Student: The target is an archaeal LexA repressor DNA-binding domain-containing protein: MTCELSEYELDILYKIVRKNRWCKKHISQDDIVRGFPSHDIGIYKNAIKSLIKKGLLVCYKSKGRNDVCIPKRNRATIIEIFDAHNFEIWFIR

The starting nanobody, numbered sequentially along its chain, is: QVQLVESGGGLVQAGGSLRLSCAASGSNYSYDNMGWYRQAPGKERELVAAIDFDDGSTYYADSVKGRFTISRDNAKNTVYLQMNSLKPEDTAVYYCAAVIQYRGRPYWGQGTQVTVSS

Predicted starting complex, target first:
């Protein structure tokens, strides 16, 4: 089943996958949004919340931060999502 | 915005060589990876070769391994595809693709025709 995701949600997933954060490692939400245009930061933070609600991301509280990662069980779903949206993911096949 | 300009395509006899270039505009962008796709008439577009800008790792389709080499210019946002031992089945429009700033949807060039005569 392919989820309907915004371009912002897709960008978030892609960055986490590029950073290899499959829940053996996690990444802070500030680090995820660093590098996106500053006027879009709020939109990207909302996309993270949406992905957590959809179960594609898991949130961990760490020393006052809310870190996130993609559980390995979601790998096949993530690949299907990227393939359906014509993302280039040769590095994780 | 990001613009990709391919060059170096043309007509070549089987067994010959061509070198494709792709120059990416927008020098203020970080690039995650760049690559080459091709599309032959009546076929779907396929990934031919790609290079990661962080660690330099590469990908090659099985049909081109040992014959094609992807490389980048360290000083520029430019990638090259050296195509050796060309075969008629390599005939296609070759498209450059680039992924920037962790945005996984690639930007595409307009394509350059490669024709390999037998």
């Amino acid at each position: 089943m392919t989820c309907e995701l915004s371009e912002y949600e897709l960008d978030i997933l892609y960055k986490i996958v590029r950073k290899n954060r499959w829940c053996k490692k996690h990444i802070s939400q500030d680090d995820i949004v660093r590098g996106f245009p500053s006027h879009d930061i709020g939109i990207y933070k909302n996309a993270i919340k949406s992905l957590i609600k959809k179960g594609l991301l898991v949130c961990y509280k760490s020393k006052g931060r809310n870190d996130v990662c993609i559980p390995k069980r979601n790998r096949a779903t993530i690949i299907e999502i990227f393939d359906a949206h014509n993302f280039e993911i040769w590095f994780i096949r | 915005q990001v613009q990709l300009v391919e060059s170096g395509g043309g007509l070549v006899q089987a067994g010959g060589s061509l070198r494709l270039s792709c120059a990416a505009s927008g020098s203020n962008y970080s690039y995650d990876n760049m690559g080459w796709y091709r599309q032959a008439p009546g076929k779907e577009r396929e990934l031919v070769a790609a290079i990661d800008f962080d660690d330099g790792s590469t990908y090659y389709a099985d049909s081109v391994k040992g014959r094609f080499t992807i490389s980048r210019d360290n000083a520029k946002n430019t990638v090259y595809l050296q195509m050796n031992s060309l075969k008629p089945e390599d005939t296609a429009v070759y498209y450059c693709a680039a992924v920037i700033q962790y945005r996984g949807r690639p930007y595409w060039g307009q394509g350059t025709q490669v024709t390999v005569s037998s």

Tutor: All structures and outcomes here are computed predictions, with no experimental check.

Student: What do the binder mutations Asp32Tyr, Asp52Leu and Gly104Leu do together?

Tutor: The variant ranks far lower than the starting sequence and has no reliable binding pose. The binder's Asp32 in CDR1 and Asp52 in CDR2 both form salt bridges with target Arg18. Losing both may be costly, though the CDR3 mutation at 104 could also contribute.

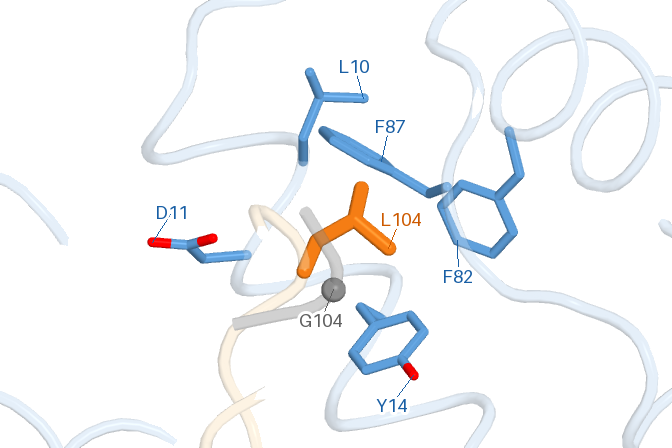
Gly104Leu near target Asp11, Tyr14 and Phe87, with the old side chain gray, the new one orange and target residues blue. These views use one predicted model apiece and draw its polar contacts as dashes; some don't hold up in repeat predictions, and the text doesn't count them.

Student: And Asp32Asn, Gly104Asp and Arg105Leu?

Tutor: This scores far below the parent sequence, and its placement is uncertain. It removes the charges that pair with target Arg18 and Glu7, and adds an acid near target Asp11 and Glu88. A poorer charge match is one possible reason.

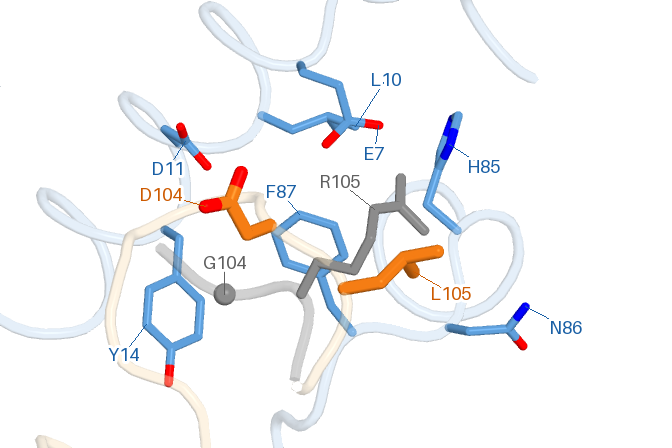
Arg105Leu and Gly104Asp laid onto the parent's pose, near target Glu7, Asp11 and Phe87.

Student: What about Pro106Lys, in CDR3?

Tutor: It ranks about level, so the parent sequence stays. Proline only grazes the target, while lysine packs against target Glu88 and hydrogen-bonds to the backbone of Asn86. New contacts do not guarantee a better design.

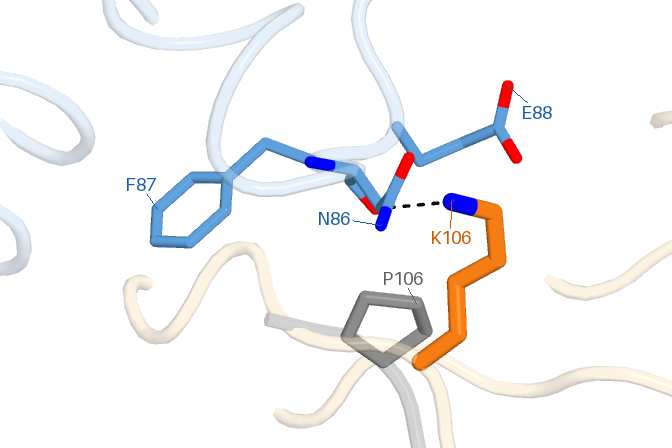
Pro106Lys beside target Asn86, Phe87 and Glu88.

Student: How do Asp52Glu and Gly104Lys fare?

Tutor: They are computed to be strongly unfavorable, with no dependable pose. Glutamate keeps the charge but may be too long where Asp52 meets target Arg18 and Trp90. Alternatively, lysine may be poorly suited to the hydrophobic target residues near it.

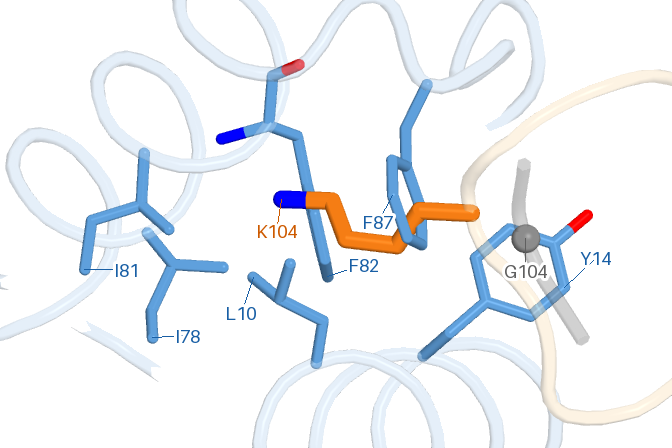
Gly104Lys laid onto the parent's pose, near target Leu10, Phe82 and Phe87.

Student: Suppose we combine Asp52Asn, Asp54Glu and Arg105Leu.

Tutor: The ranking is essentially unchanged, and the parent sequence stays. Binder positions 52 and 54 lose their salt bridges to target Arg18, though Asn52 still rests on Trp90. Leu105 lies against target Asn86 and Phe87, while the binder's Arg103 takes over the bridge to Glu7. That rearrangement may offset the losses.

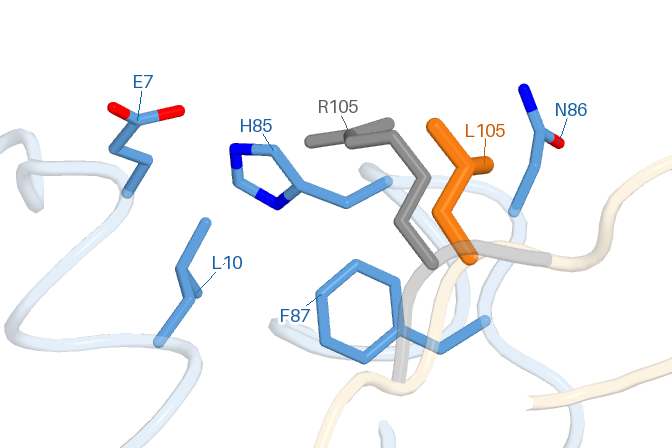
Arg105Leu near target Glu7, Asn86 and Phe87.

Student: What happens with Asn33Tyr, Arg103Gly and Gly104Ala?

Tutor: The variant ranks much lower, and no clear pose emerges. In the parent sequence, Asn33 hydrogen-bonds to target Tyr14 and Arg103 pairs with target Asp11. Glycine cannot replace that salt bridge, but the three effects cannot be separated.

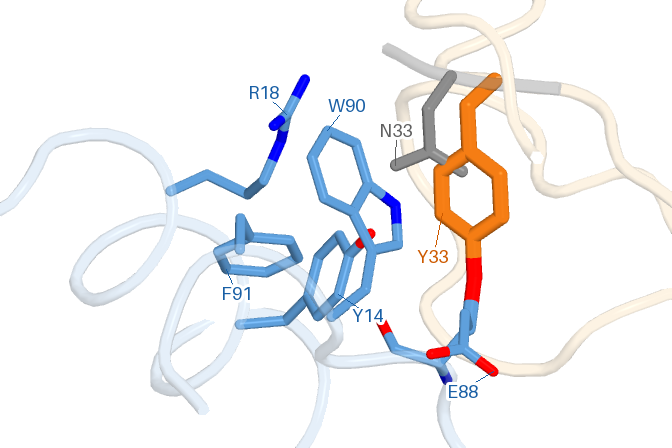
Asn33Tyr among target Tyr14, Arg18, Glu88 and Trp90.

Student: And Ser57Phe with Arg105Tyr?

Tutor: The pair scores below the parent sequence, without a trustworthy pose. Ser57 in CDR2 only brushes target Trp90, whereas Arg105 engages target Glu7, His85 and Phe87. Since an earlier variant tolerates leucine at 105, losing arginine may not be the whole explanation.

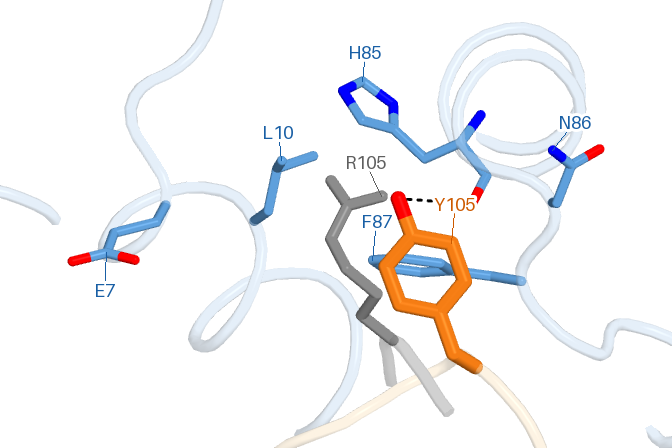
Arg105Tyr near target Glu7, His85 and Phe87.

Student: What does Asp32Ser do alone?

Tutor: It scores about the same and is not kept. Aspartate holds target Arg18 through packing, a salt bridge and a backbone hydrogen bond, while serine hardly reaches it. The binder's Asp52 and Asp54 may be enough to satisfy that arginine.

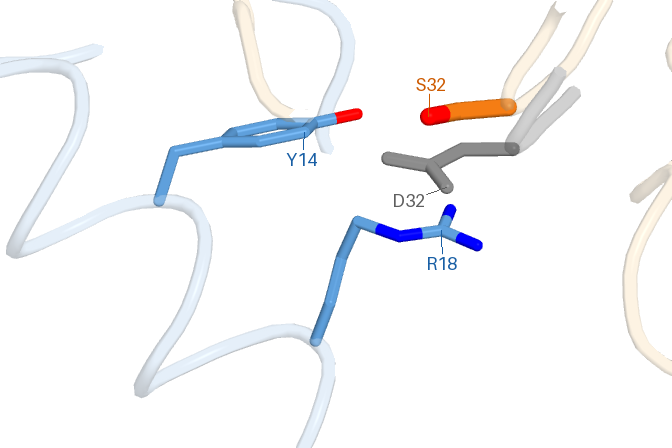
Asp32Ser beside target Tyr14 and Arg18.

Student: How about Tyr31Phe, Gly104Phe and Pro106Arg?

Tutor: This variant ranks far higher and becomes the parent sequence. Where glycine made little contact, Phe104 nestles against target Leu10, Tyr14, Phe82, His85 and Phe87, with a backbone hydrogen bond to Asp11. Arg106 packs against target Phe87 and bonds to the backbone of Glu88. Binder position 31 has no lasting contact either way. Covering that hydrophobic patch plausibly helps, though no mutation is isolated.

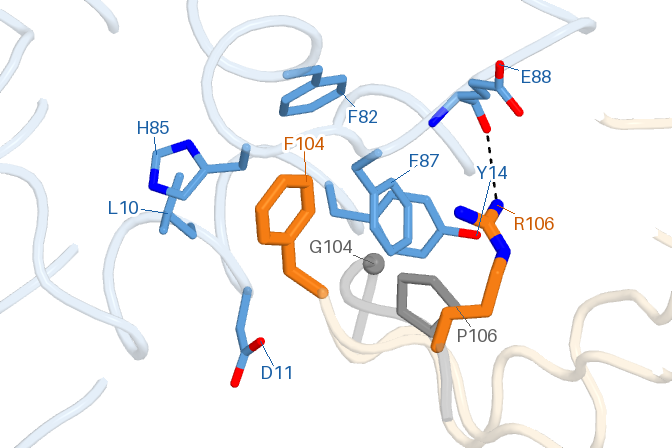
Gly104Phe and Pro106Arg near target Tyr14, Phe82, Phe87 and Glu88.

Student: What does Gln101Arg do on that background?

Tutor: It is computed to be favorable and joins the parent sequence. Glutamine only skims target Phe36, and arginine sits near the like-charged target Arg18, which does not explain a gain. The benefit may be indirect, since the binder's neighboring Tyr102 now packs against Phe36.

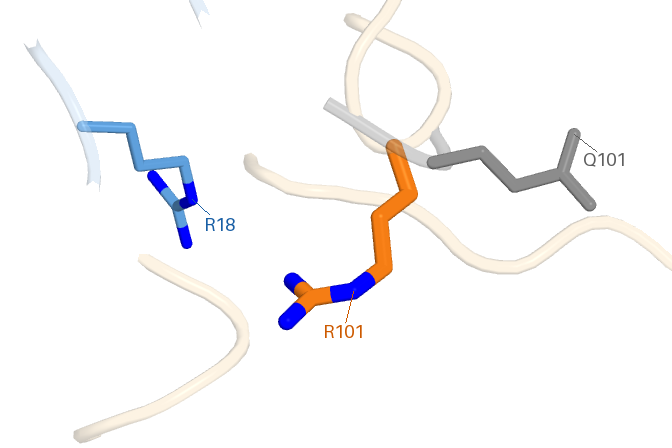
Gln101Arg near target Arg18.

Student: And Asn33Arg?

Tutor: It scores far below the parent sequence and cannot be placed reliably. Asn33 by now rests against target Trp90. A long, positive side chain there may be repelled by nearby target Arg18 or disturb its pairing with the binder's aspartates.

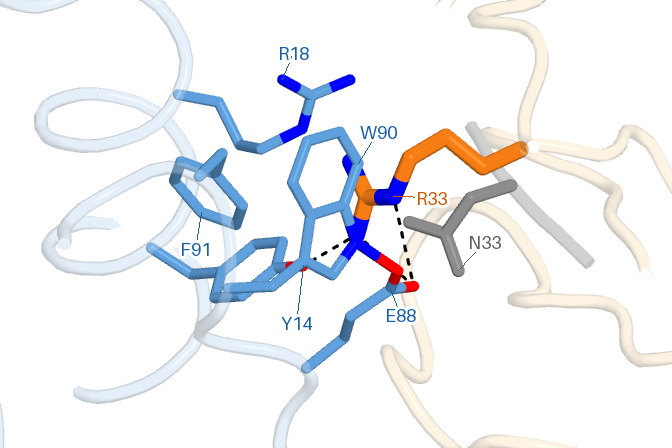
Asn33Arg among target Arg18, Glu88 and Trp90.

Student: What about Asp32Tyr with Arg106Ala?

Tutor: That ranks much lower, with no settled pose. Asp32 here engages both target Tyr14 and Arg18, and Arg106 bonds to the backbone of target Glu88. The variant probably disturbs two attachment points at once.

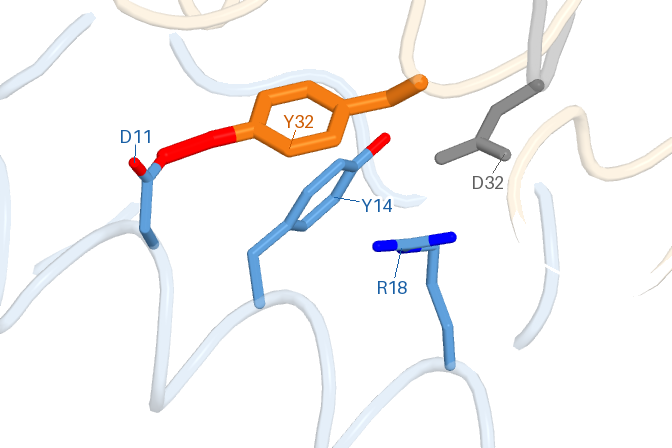
Asp32Tyr near target Asp11, Tyr14 and Arg18.

Student: How do Phe104Asn and Arg105Tyr compare?

Tutor: They are computed to be highly unfavorable, and the pose is uncertain. Asparagine is a poor substitute for a ring lying among target Leu10, Tyr14, Phe82 and Phe87. Arg105 has little contact to lose here, but tyrosine could bring its own penalty.

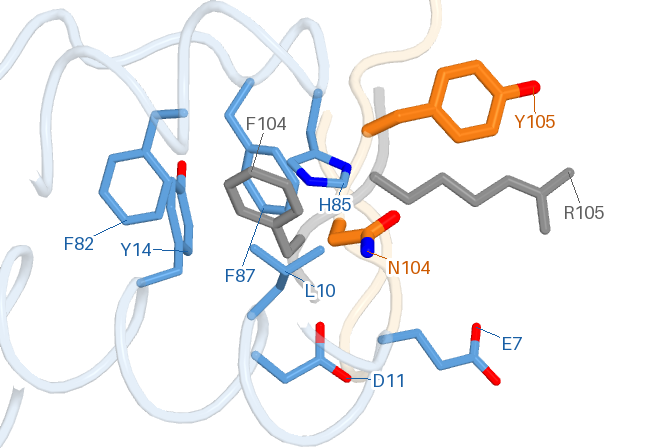
Phe104Asn and Arg105Tyr near target Leu10, Tyr14, Phe82 and Phe87.

Student: And Asn33Phe with Phe104Gly?

Tutor: The variant scores above the parent sequence and replaces it. Phe33 extends the contact with target Trp90 to Arg18, Glu88 and Phe91. Gly104 gives up the hydrophobic patch but forms a backbone-to-backbone hydrogen bond with target Glu88. The binder's framework Tyr37 also bonds to Glu88, while its Asp32 lets go of Tyr14. The grip seems to shift toward the target's Glu88–Phe91 loop, which may explain why the ring at 104 can go.

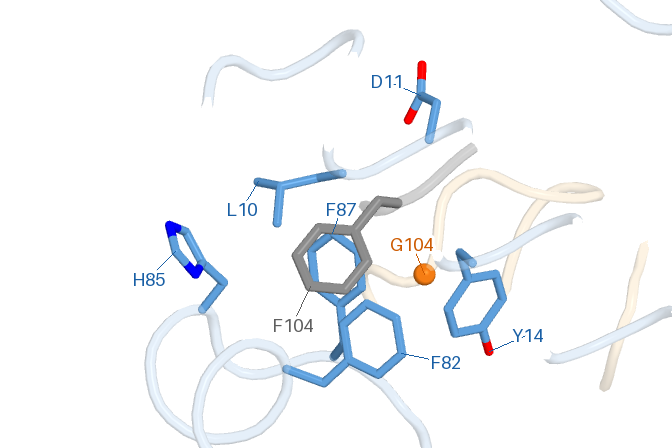
Phe104Gly near target Leu10, Tyr14, Phe82 and Phe87.

Student: What comes of Phe33Ile, Asp52Trp and Arg105Glu?

Tutor: The variant ranks far lower and lacks a credible pose. It removes the ring at 33, swaps an acid paired with target Arg18 for a bulky residue, and reverses the charge of Arg105, which contacts target His85 and Phe87. Any of these could hurt.

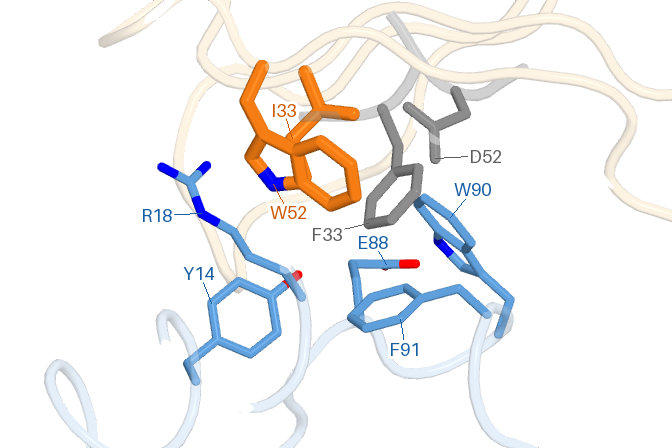
Phe33Ile and Asp52Trp near target Arg18, Trp90 and Phe91.

Student: And Phe33Leu with Asp52Tyr?

Tutor: This scores well below the parent sequence, with no reliable placement. The binder's Phe33 and Asp52 both touch target Arg18 and Trp90. Moving the ring from 33 to 52 may spoil that fit, besides removing a salt bridge.

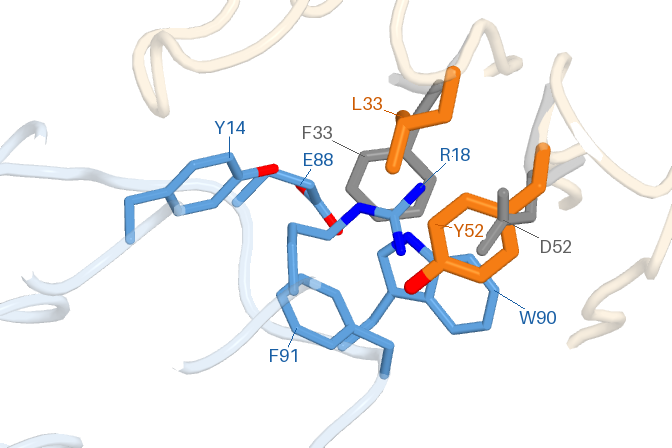
Phe33Leu and Asp52Tyr near target Arg18, Glu88 and Trp90.

Student: What about Asp52Trp with Gly104Ser?

Tutor: The pair is computed to be very unfavorable, and the pose is unresolved. Tryptophan may crowd target Arg18 and Trp90 even with the binder's Phe33 retained. Serine might also disturb the backbone bond that Gly104 makes to target Glu88.

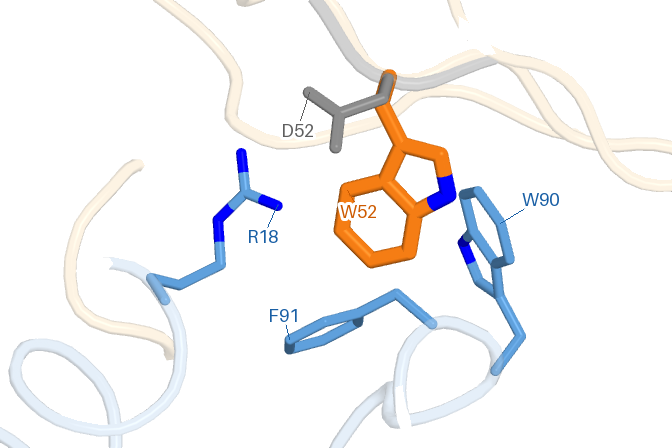
Asp52Trp laid onto the parent's pose, near target Arg18, Trp90 and Phe91.

Student: And Asp32Trp, Phe33Leu and Thr58Ser?

Tutor: That ranks far lower. Trp32 packs against target Tyr14 and Arg18 but cannot form the salt bridge. Leu33 keeps target Glu88, Trp90 and Phe91 while losing Arg18, and position 58 in CDR2 loses a faint touch on Trp90. The binder's Tyr102 also leaves Arg18, so a weaker hold around that residue is a plausible cause.

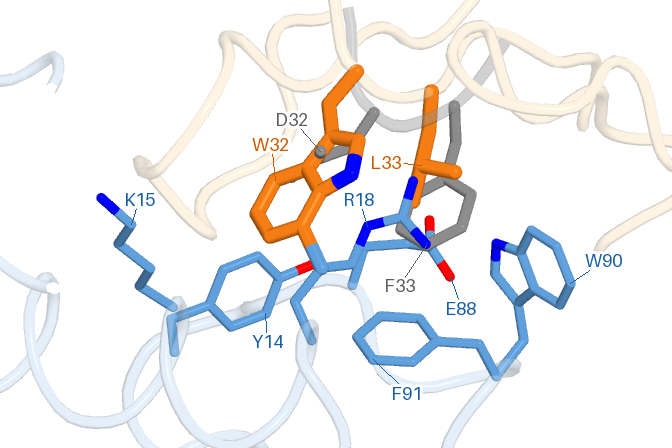
Phe33Leu and Asp32Trp near target Tyr14, Arg18 and Trp90.

Student: Which design is best overall?

Tutor: The one carrying Tyr31Phe, Asn33Phe, Gln101Arg and Pro106Arg, with glycine restored at 104. It ranks far above the start and has a confidently predicted interface.

Its sequence is: QVQLVESGGGLVQAGGSLRLSCAASGSNYSFDFMGWYRQAPGKERELVAAIDFDDGSTYYADSVKGRFTISRDNAKNTVYLQMNSLKPEDTAVYYCAAVIRYRGRRYWGQGTQVTVSS

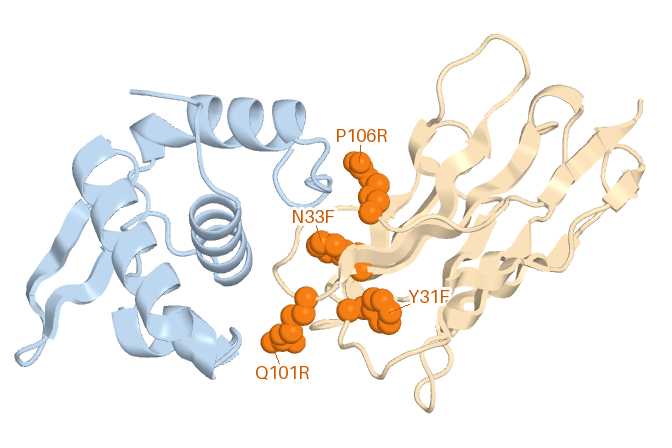
The final complex, with the target pale blue, the binder pale orange and side chains that differ from the start as orange spheres.

Student: So what does this target want from a binder?

Tutor: The predictions favor acids at binder positions 32, 52 and 54 around target Arg18, although some of these charges can be spared. Target Trp90 is covered by the binder's Leu47, Ala50, Tyr59 and Phe33, whose ring also reaches Arg18 and Phe91.

In CDR3, they favor arginine at 101, Tyr102 against target Lys15 and Phe36, and arginines at 103 and 106 paired with target Asp11 and Glu88. The binder's Tyr37 also holds Glu88, and its Arg105 meets His85 and Phe87. Position 104 works as phenylalanine on the hydrophobic patch or, in the best design, as glycine alongside Phe33.

The clearest thing to avoid is arginine at 33. Aromatics at 32, residues longer or bulkier than asparagine at 52, and aliphatic replacements for Phe33 also look unfavorable, though each appears only together with other mutations.